User: A leucine on one helix of the YugN-like family protein sits ringed by the side chains of a designed nanobody. What does the site around it want from a binder?

Target: MIFENTGLVGLQSDLLYLDESAEKAGFIRWQWEYYRATYDCKIEDSAGGGDYFLRVNTRAVEGKLEKPDAVLAIEAVYLGKATFPHGLEYESSVPQTVLNTAGERILELKRLLEA

Starting nanobody: QVQLVESGGGVVQPGRSLRLSCAASGSSSNLNIMGWYRQAPGKQRELVASIASDDDYANYADSVKGRFTISRDNSKNTMYLQMNSLKPEDTAVYYCYAIYLDPGGRPTIYIYTYWGQGTQVTVSS

Here is the predicted structure of the unmutated complex.
Amino acid sequence: MIFENTGLVGLQSDLLYLDESAEKAGFIRWQWEYYRATYDCKIEDSAGGGDYFLRVNTRAVEGKLEKPDAVLAIEAVYLGKATFPHGLEYESSVPQTVLNTAGERILELKRLLEA
Amino acid sequence: QVQLVESGGGVVQPGRSLRLSCAASGSSSNLNIMGWYRQAPGKQRELVASIASDDDYANYADSVKGRFTISRDNSKNTMYLQMNSLKPEDTAVYYCYAIYLDPGGRPTIYIYTYWGQGTQVTVSS
């Protein structure tokens, strides 16, 4: 599930400030490459017993992620259901409570990054 | 579009109560989330409370838990914030906000965010 009109796409931040802002909004950086990072917010659906991840994709536009002053740009925001061992799937319907939580986390992250 | 109008702000002594209201009007009635941010002088806006339309799930900042209660009246399209045991640090402009999640067409969701103009709350002796 892809979120549009978030106000996040195209925002830029240095790595240190982005990590701090993301943590305040409930996200954790999940790094796989020198030039890209994903920020994941876990959303639990206790009623349905599934876990969902709200994921923010970023790309380095200056420097490398090994340095705190690397500059990252947000590219996409999407949501998926967790699969074993560490994947996402998009075939399952997303509970409205999960979507509502995702919307709040997106607004909070935007507020912190535009401050 | 959706318009949000706040009311109920004012000047009160510490330990007193205020009730804020936010009335929503416009072409859309399907607001997924309504809530309050506040901004004290020289500070960033911060989340105070929010409430989801579907299950009345409420979320509160730690600083207001146990003192503030958020609620909705869907028949009036109005949200309320009951603020009890007010403290000087609660002094801020309080902004009503709302989020509409438009399904647009799967797999895409469009997010629309609306803000009120703000209402001043001042807690001082």

Reply: That leucine is target L107. The nanobody covers its helix, while the CDR3 loop pairs backbone to backbone with the target's first strand at I2 and E4. All structures and binding effects here are computed, and none is measured in a laboratory. Numbering is sequential along each chain, with no antibody scheme. Each variant is compared with the parent, the best design so far.

User: What do Y97R, Y110W and I111L do together?

Reply: In CDR3, Y97 rests on target L107, Y110 on target E4, and I111 against target F3 and I106. The predicted effect is negative, so the parent stays. W110 adds contact with target N5, but R97 only grazes the leucine, and L111 loses its packing while keeping its backbone bonds. Poorer hydrophobic coverage is the likely cost, though no single edit can be blamed.

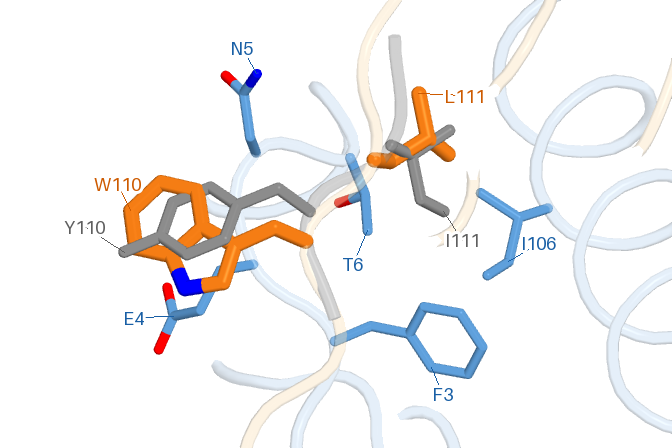
I111L and Y110W near target F3, E4 and I106, with old side chains gray, new ones orange and target residues blue. Only one of the repeated predictions is pictured each time, with dashes for its possible hydrogen bonds; the text counts only contacts that most of the models share.

User: What about L101G with I109V?

Reply: Both CDR3 residues touch target L99, and I109 also meets target M1 and F3. The predicted effect is strongly negative, and the edits are dropped. The variant has no reliable bound arrangement, perhaps because too much hydrophobic bulk is removed where the target's strand meets its helix.

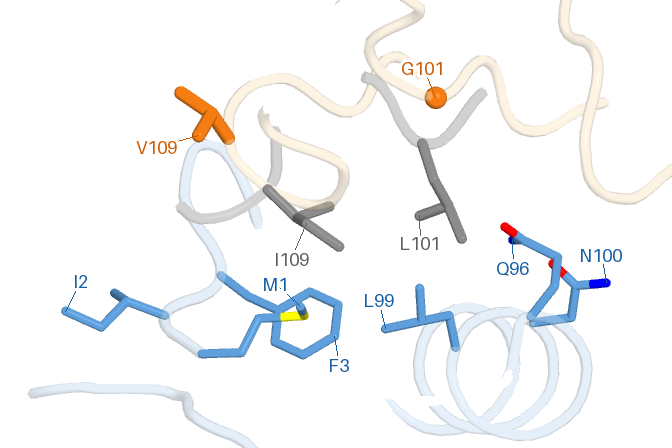
I109V and L101G laid onto the parent's pose, near target M1, F3 and L99.

User: And P107N alone?

Reply: Binder P107 makes a backbone hydrogen bond with target I2. The edit has a large positive predicted effect, and this variant becomes the parent. N107 keeps that bond, and neighboring R106 gains a salt bridge with target E91. Removing proline's rigid ring may let the loop settle more easily along the target's strand.

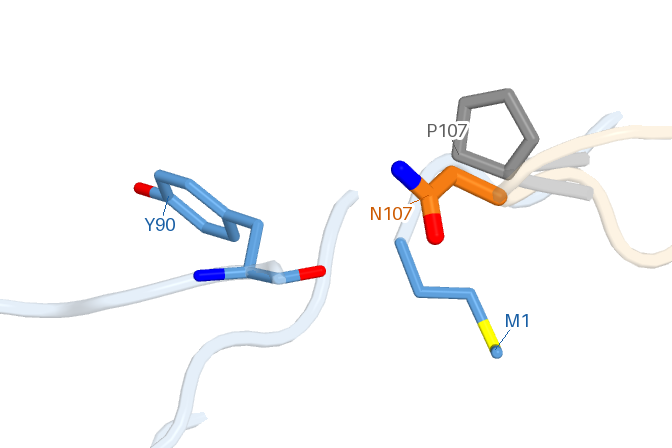
P107N beside target M1 and Y90.

User: How does S50Y fare?

Reply: S50, in CDR2, hydrogen-bonds to target E104. Here the predicted effect is negative, and serine stays. Tyrosine leans on the glutamate without that bond, and binder R106 loses its salt bridge. A small side chain probably places its hydroxyl better here.

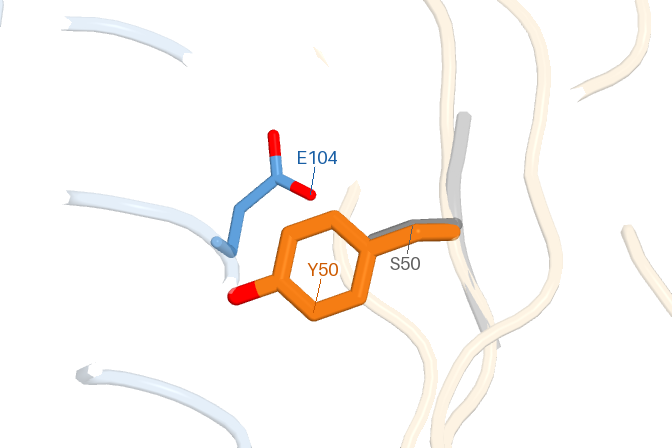
S50Y beside target E104.

User: Suppose S50D, Y97R and L101Y come together?

Reply: The parent's residues contact target E104, L107 and L99, respectively, all along the helix. The prediction is sharply negative, and nothing carries forward. No dependable complex emerges. Aspartate may repel the target's glutamate, and the other edits may disturb packing on the leucines, but their effects cannot be separated.

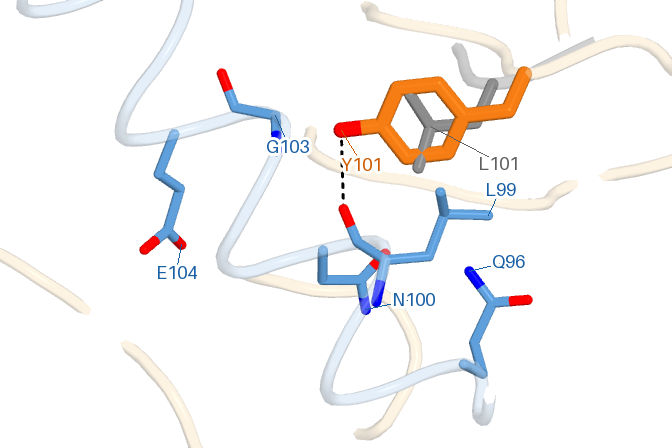
L101Y near target Q96, L99 and N100.

User: What happens with D54E, N107Q and Y110W?

Reply: In the parent, D54 of CDR2 hydrogen-bonds to target N100, N107 pairs with target I2, and Y110 lies against target E4. The predicted effect is neutral, leaving the parent in place. E54 rests on target Q96, Q107 adds a hydrogen bond to the backbone of target Y90, and W110 reaches target N5. Glutamine appears to substitute for asparagine, but the added contacts bring no net gain.

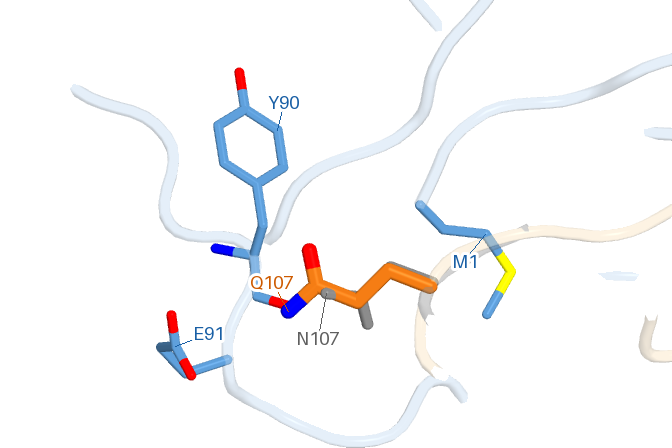
N107Q near target M1, Y90 and E91.

User: What of I33V, P103R and Y110K?

Reply: I33, in CDR1, sits against target N100 and E104. In CDR3, P103 has no consistent partner and Y110 touches target E4. The predicted effect is positive, and all three edits enter the parent. V33 keeps the same partners, R103 brushes target M1, V94, Q96 and L99, and binder K110 skims target E4. Binder I99 gains target G103, while R106 loses its salt bridge. A freer loop or a positive charge near the glutamate might help, but the contacts single out no cause.

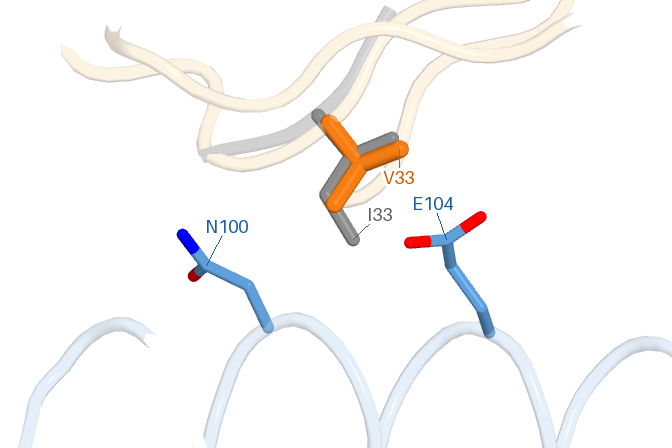
I33V beside target N100 and E104.

User: How does I109V do by itself?

Reply: Binder I109 nestles among target M1, F3 and L99, with its backbone bonded to target I2 and E4. Predicted binding is essentially unchanged, and the parent keeps isoleucine. Valine loses target L99 but preserves the strand contacts, which apparently suffice. That points toward L101G as the main trouble in the earlier pair.

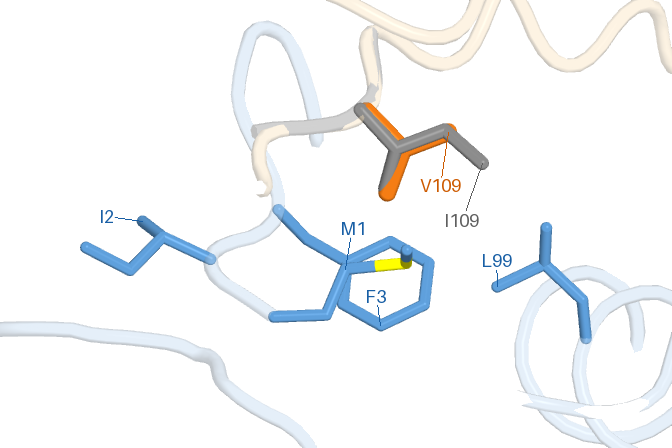
I109V among target M1, I2, F3 and L99.

User: And Y97N, I109K and Y112H?

Reply: Binder Y97 covers target L107, I109 occupies the patch around target F3, and Y112 only brushes target N5. This combination is strongly negative in the prediction and is set aside. Its placement on the target is uncertain. Burying lysine's charge among nonpolar groups is a plausible cost, as is removing an aromatic ring from the leucine.

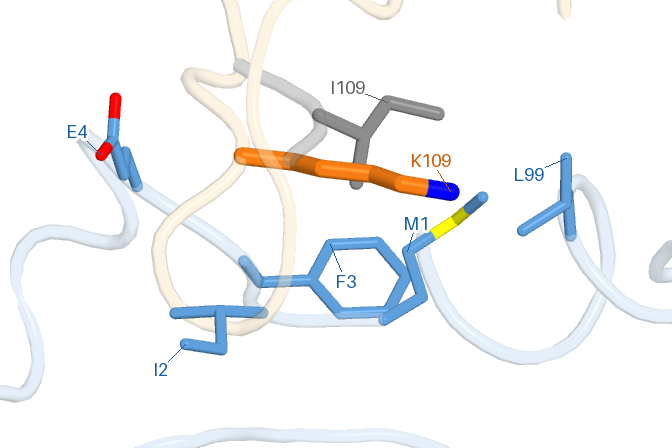
I109K laid onto the parent's pose, near target M1, F3 and L99.

User: What does L101G do alone?

Reply: Binder L101 lies against target L99. A large negative predicted effect follows, so leucine stays. Glycine makes no lasting target contact, and binder I111 also loses its packing on target I106. The leucine probably both covers a hydrophobic spot and steadies CDR3, which flexible glycine cannot do.

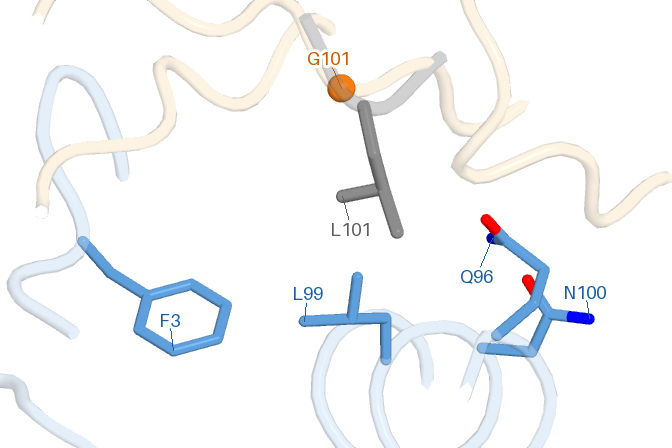
L101G near target F3, Q96, L99 and N100.

User: How about V33T, Y57Q and T113Y?

Reply: Binder V33 touches target N100 and E104, Y57 in CDR2 has no regular contact, and T113 in CDR3 meets target L107. The predicted effect is neutral, and the parent stands. Y113 keeps the leucine, reaches target T6 and K110, and hydrogen-bonds to the T6 backbone. T33 loses target N100, which binder N32 now bonds, and Q57 stays uninvolved. Gains and losses may cancel, or each may matter little.

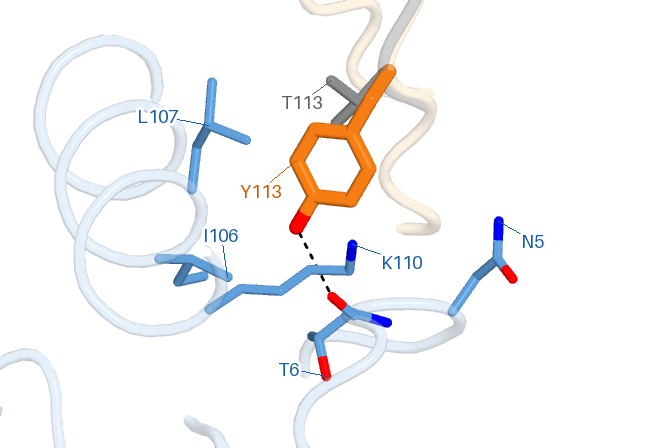
T113Y near target T6, L107 and K110.

User: What comes of S53E, L101V and Y112I?

Reply: S53 in CDR2 has no stable partner, L101 contacts target L99, and Y112 grazes target N5. The prediction comes out negative, and none is kept. V101 still touches target L99 and gains a backbone bond to target Q96, while E53 and I112 make only glancing contacts. Binder I111, however, loses its backbone bond with target E4, suggesting that the edits together disturb the strand pairing.

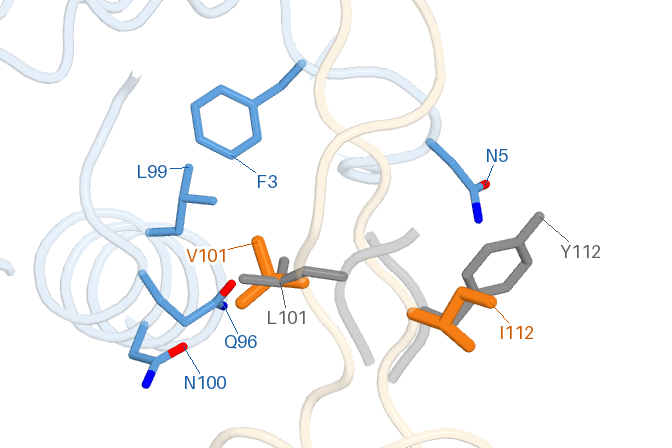
L101V and Y112I near target N5, Q96 and L99.

User: And N59H with I109A?

Reply: N59, in CDR2, lightly touches target E104, while I109 contacts target M1, F3 and L99. Their replacement has a negative predicted effect, so the parent remains. H59 has no persistent contact. A109 keeps its strand contacts but loses target L99, and binder T108 comes off target E4. Since valine also loses that leucine without penalty, alanine may simply fill too little space, although N59H could contribute.

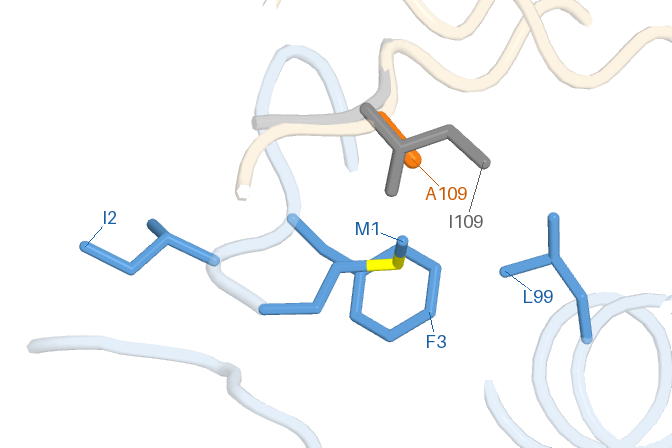
I109A among target M1, I2, F3 and L99.

User: What about N107M with I109P?

Reply: Both binder positions pair with the backbone of target I2, and I109 also pairs with target E4. The predicted effect is heavily negative, and both edits are discarded. There is no trustworthy pose to inspect. Proline lacks the backbone hydrogen needed for this pairing, making it the likelier culprit.

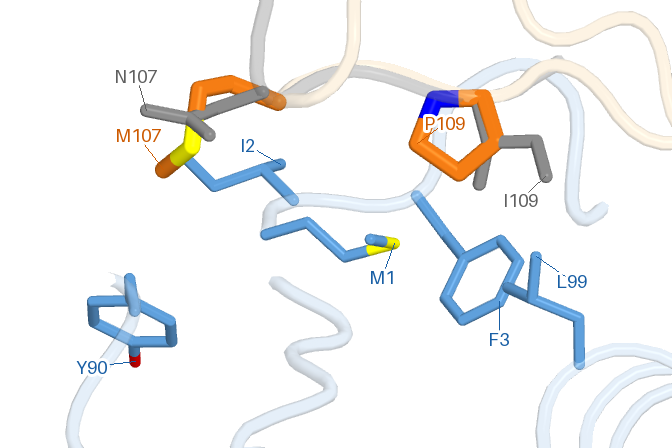
I109P and N107M near target I2, F3 and Y90.

User: How do S50T, N107P and I109L fare?

Reply: Binder S50 bonds to target E104, N107 pairs with target I2, and I109 sits against target M1, F3 and L99. The parent is retained, as the predicted effect is strongly negative. The variant cannot be placed with confidence. Restoring proline reverses an earlier favorable edit and probably explains part of the loss; altered branching at the other positions may add to it.

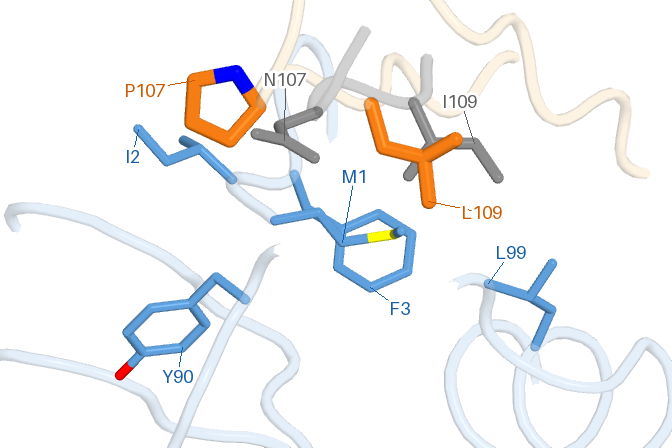
I109L and N107P near target M1, I2, F3 and L99.

User: What if T108I accompanies I109K?

Reply: Binder T108 rests on target E4, while I109 faces the nonpolar patch around target F3. The predicted effect is again large and negative, and neither edit survives. No convincing complex is modelled. Both variants with lysine here behave alike, which fits a penalty for burying charge, though neither tests it alone.

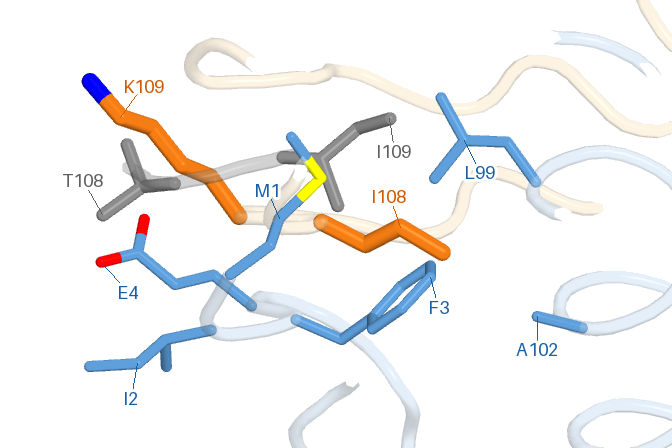
I109K and T108I laid onto the parent's pose, near target F3, E4 and L99.

User: What does R106L do?

Reply: In the current parent, R106 of CDR3 has no consistent target contact. The edit is neutral in the prediction and is not adopted. Leucine finds no partner either, so this side chain seems to contribute little in this setting, despite its earlier salt bridge.

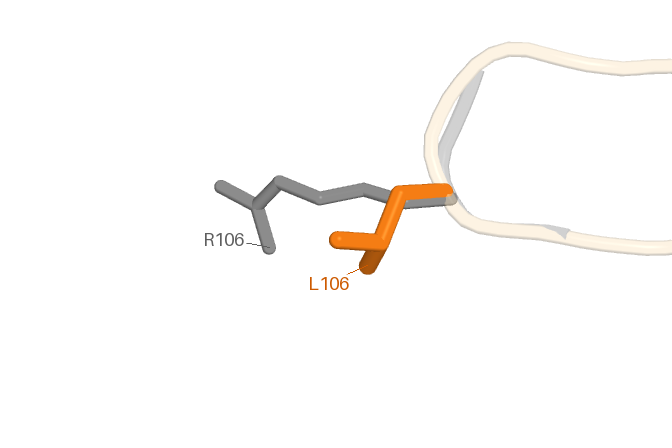
R106L, with no target residue close enough to be drawn.

User: And K110R with Y112F?

Reply: Binder K110 skims target E4, and Y112 skims target N5. Predicted binding stays about level, so the parent is unchanged. R110 lightly touches both target residues, and F112 still brushes N5. These edits preserve charge and aromatic character at the edge of the interface, which probably explains the tolerance.

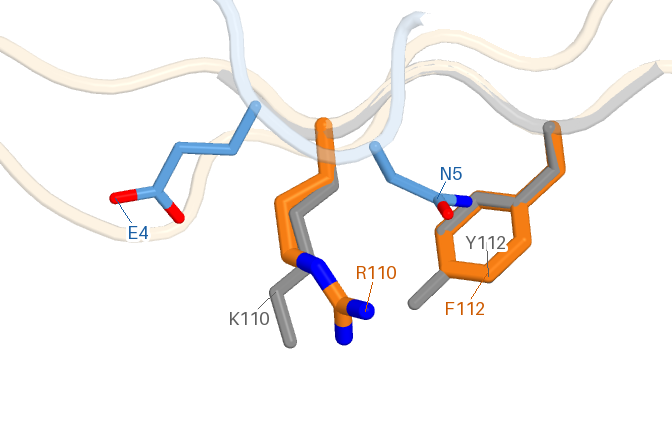
K110R and Y112F beside target E4 and N5.

User: What happens with I111F and T113E?

Reply: Binder I111 now lies against target T6, G103 and I106, with backbone bonds to target E4 and N5. Binder T113 touches target L107. The predicted effect is positive, and the variant becomes the parent. F111 retains those contacts and also reaches target L107. E113 keeps the leucine contact and forms a salt bridge with target K110, while binder N32 gains a hydrogen bond to target N100. Fuller packing and charge pairing are both plausible reasons, and neither edit is tested alone.

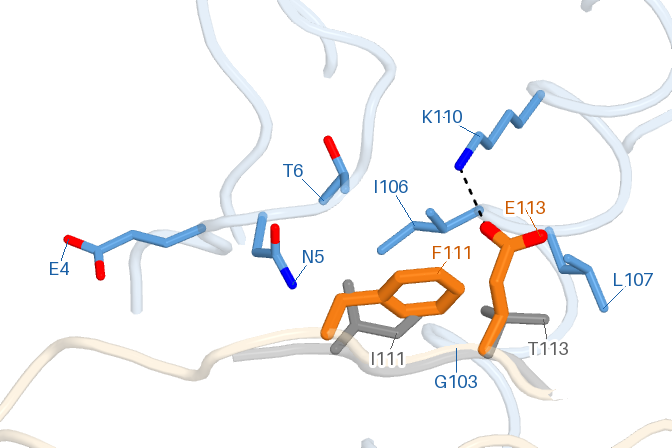
I111F and T113E near target T6, G103, I106, L107 and K110.

User: Which design comes out best overall?

Reply: The one carrying I33V, P103R, P107N, Y110K, I111F and T113E. Relative to the start, their combined predicted effect is strongly positive, and the interface is modelled with confidence.

Final nanobody: QVQLVESGGGVVQPGRSLRLSCAASGSSSNLNVMGWYRQAPGKQRELVASIASDDDYANYADSVKGRFTISRDNSKNTMYLQMNSLKPEDTAVYYCYAIYLDRGGRNTIKFYEYWGQGTQVTVSS

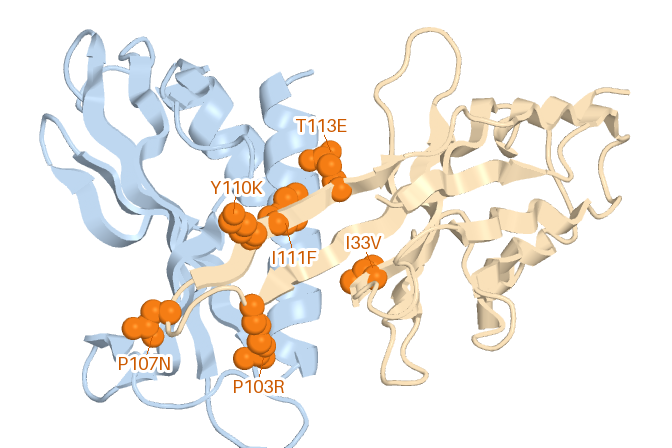
The whole final complex, with the target pale blue, the binder pale orange and side chains that differ from the start as orange spheres.

User: So what does this target want from a binder?

Reply: The predictions favor a CDR3 that pairs with the target's first strand through binder positions 107, 109 and 111, while filling the space between strand and helix with hydrophobic side chains. The clearest evidence, from single edits, supports asparagine over proline at binder 107, leucine at 101 against target L99, and isoleucine or valine at 109 against target M1 and F3.

Along the helix, they favor a small hydrogen-bonding serine at binder 50 for target E104. Binder F111 and E113 are favored as a pair, covering target L107 and meeting the charge of target K110. Binder Y97, I99 and W115 complete the cover over that leucine, though none is tested alone.

The predictions argue against glycine at binder 101, proline at 107 and tyrosine at 50. Less directly, from combined edits, they disfavor lysine, proline or alanine at 109 and polar replacements for Y97. Extra contacts at the rim often leave predicted binding unchanged, so preserving the strand pairing and its hydrophobic packing comes first.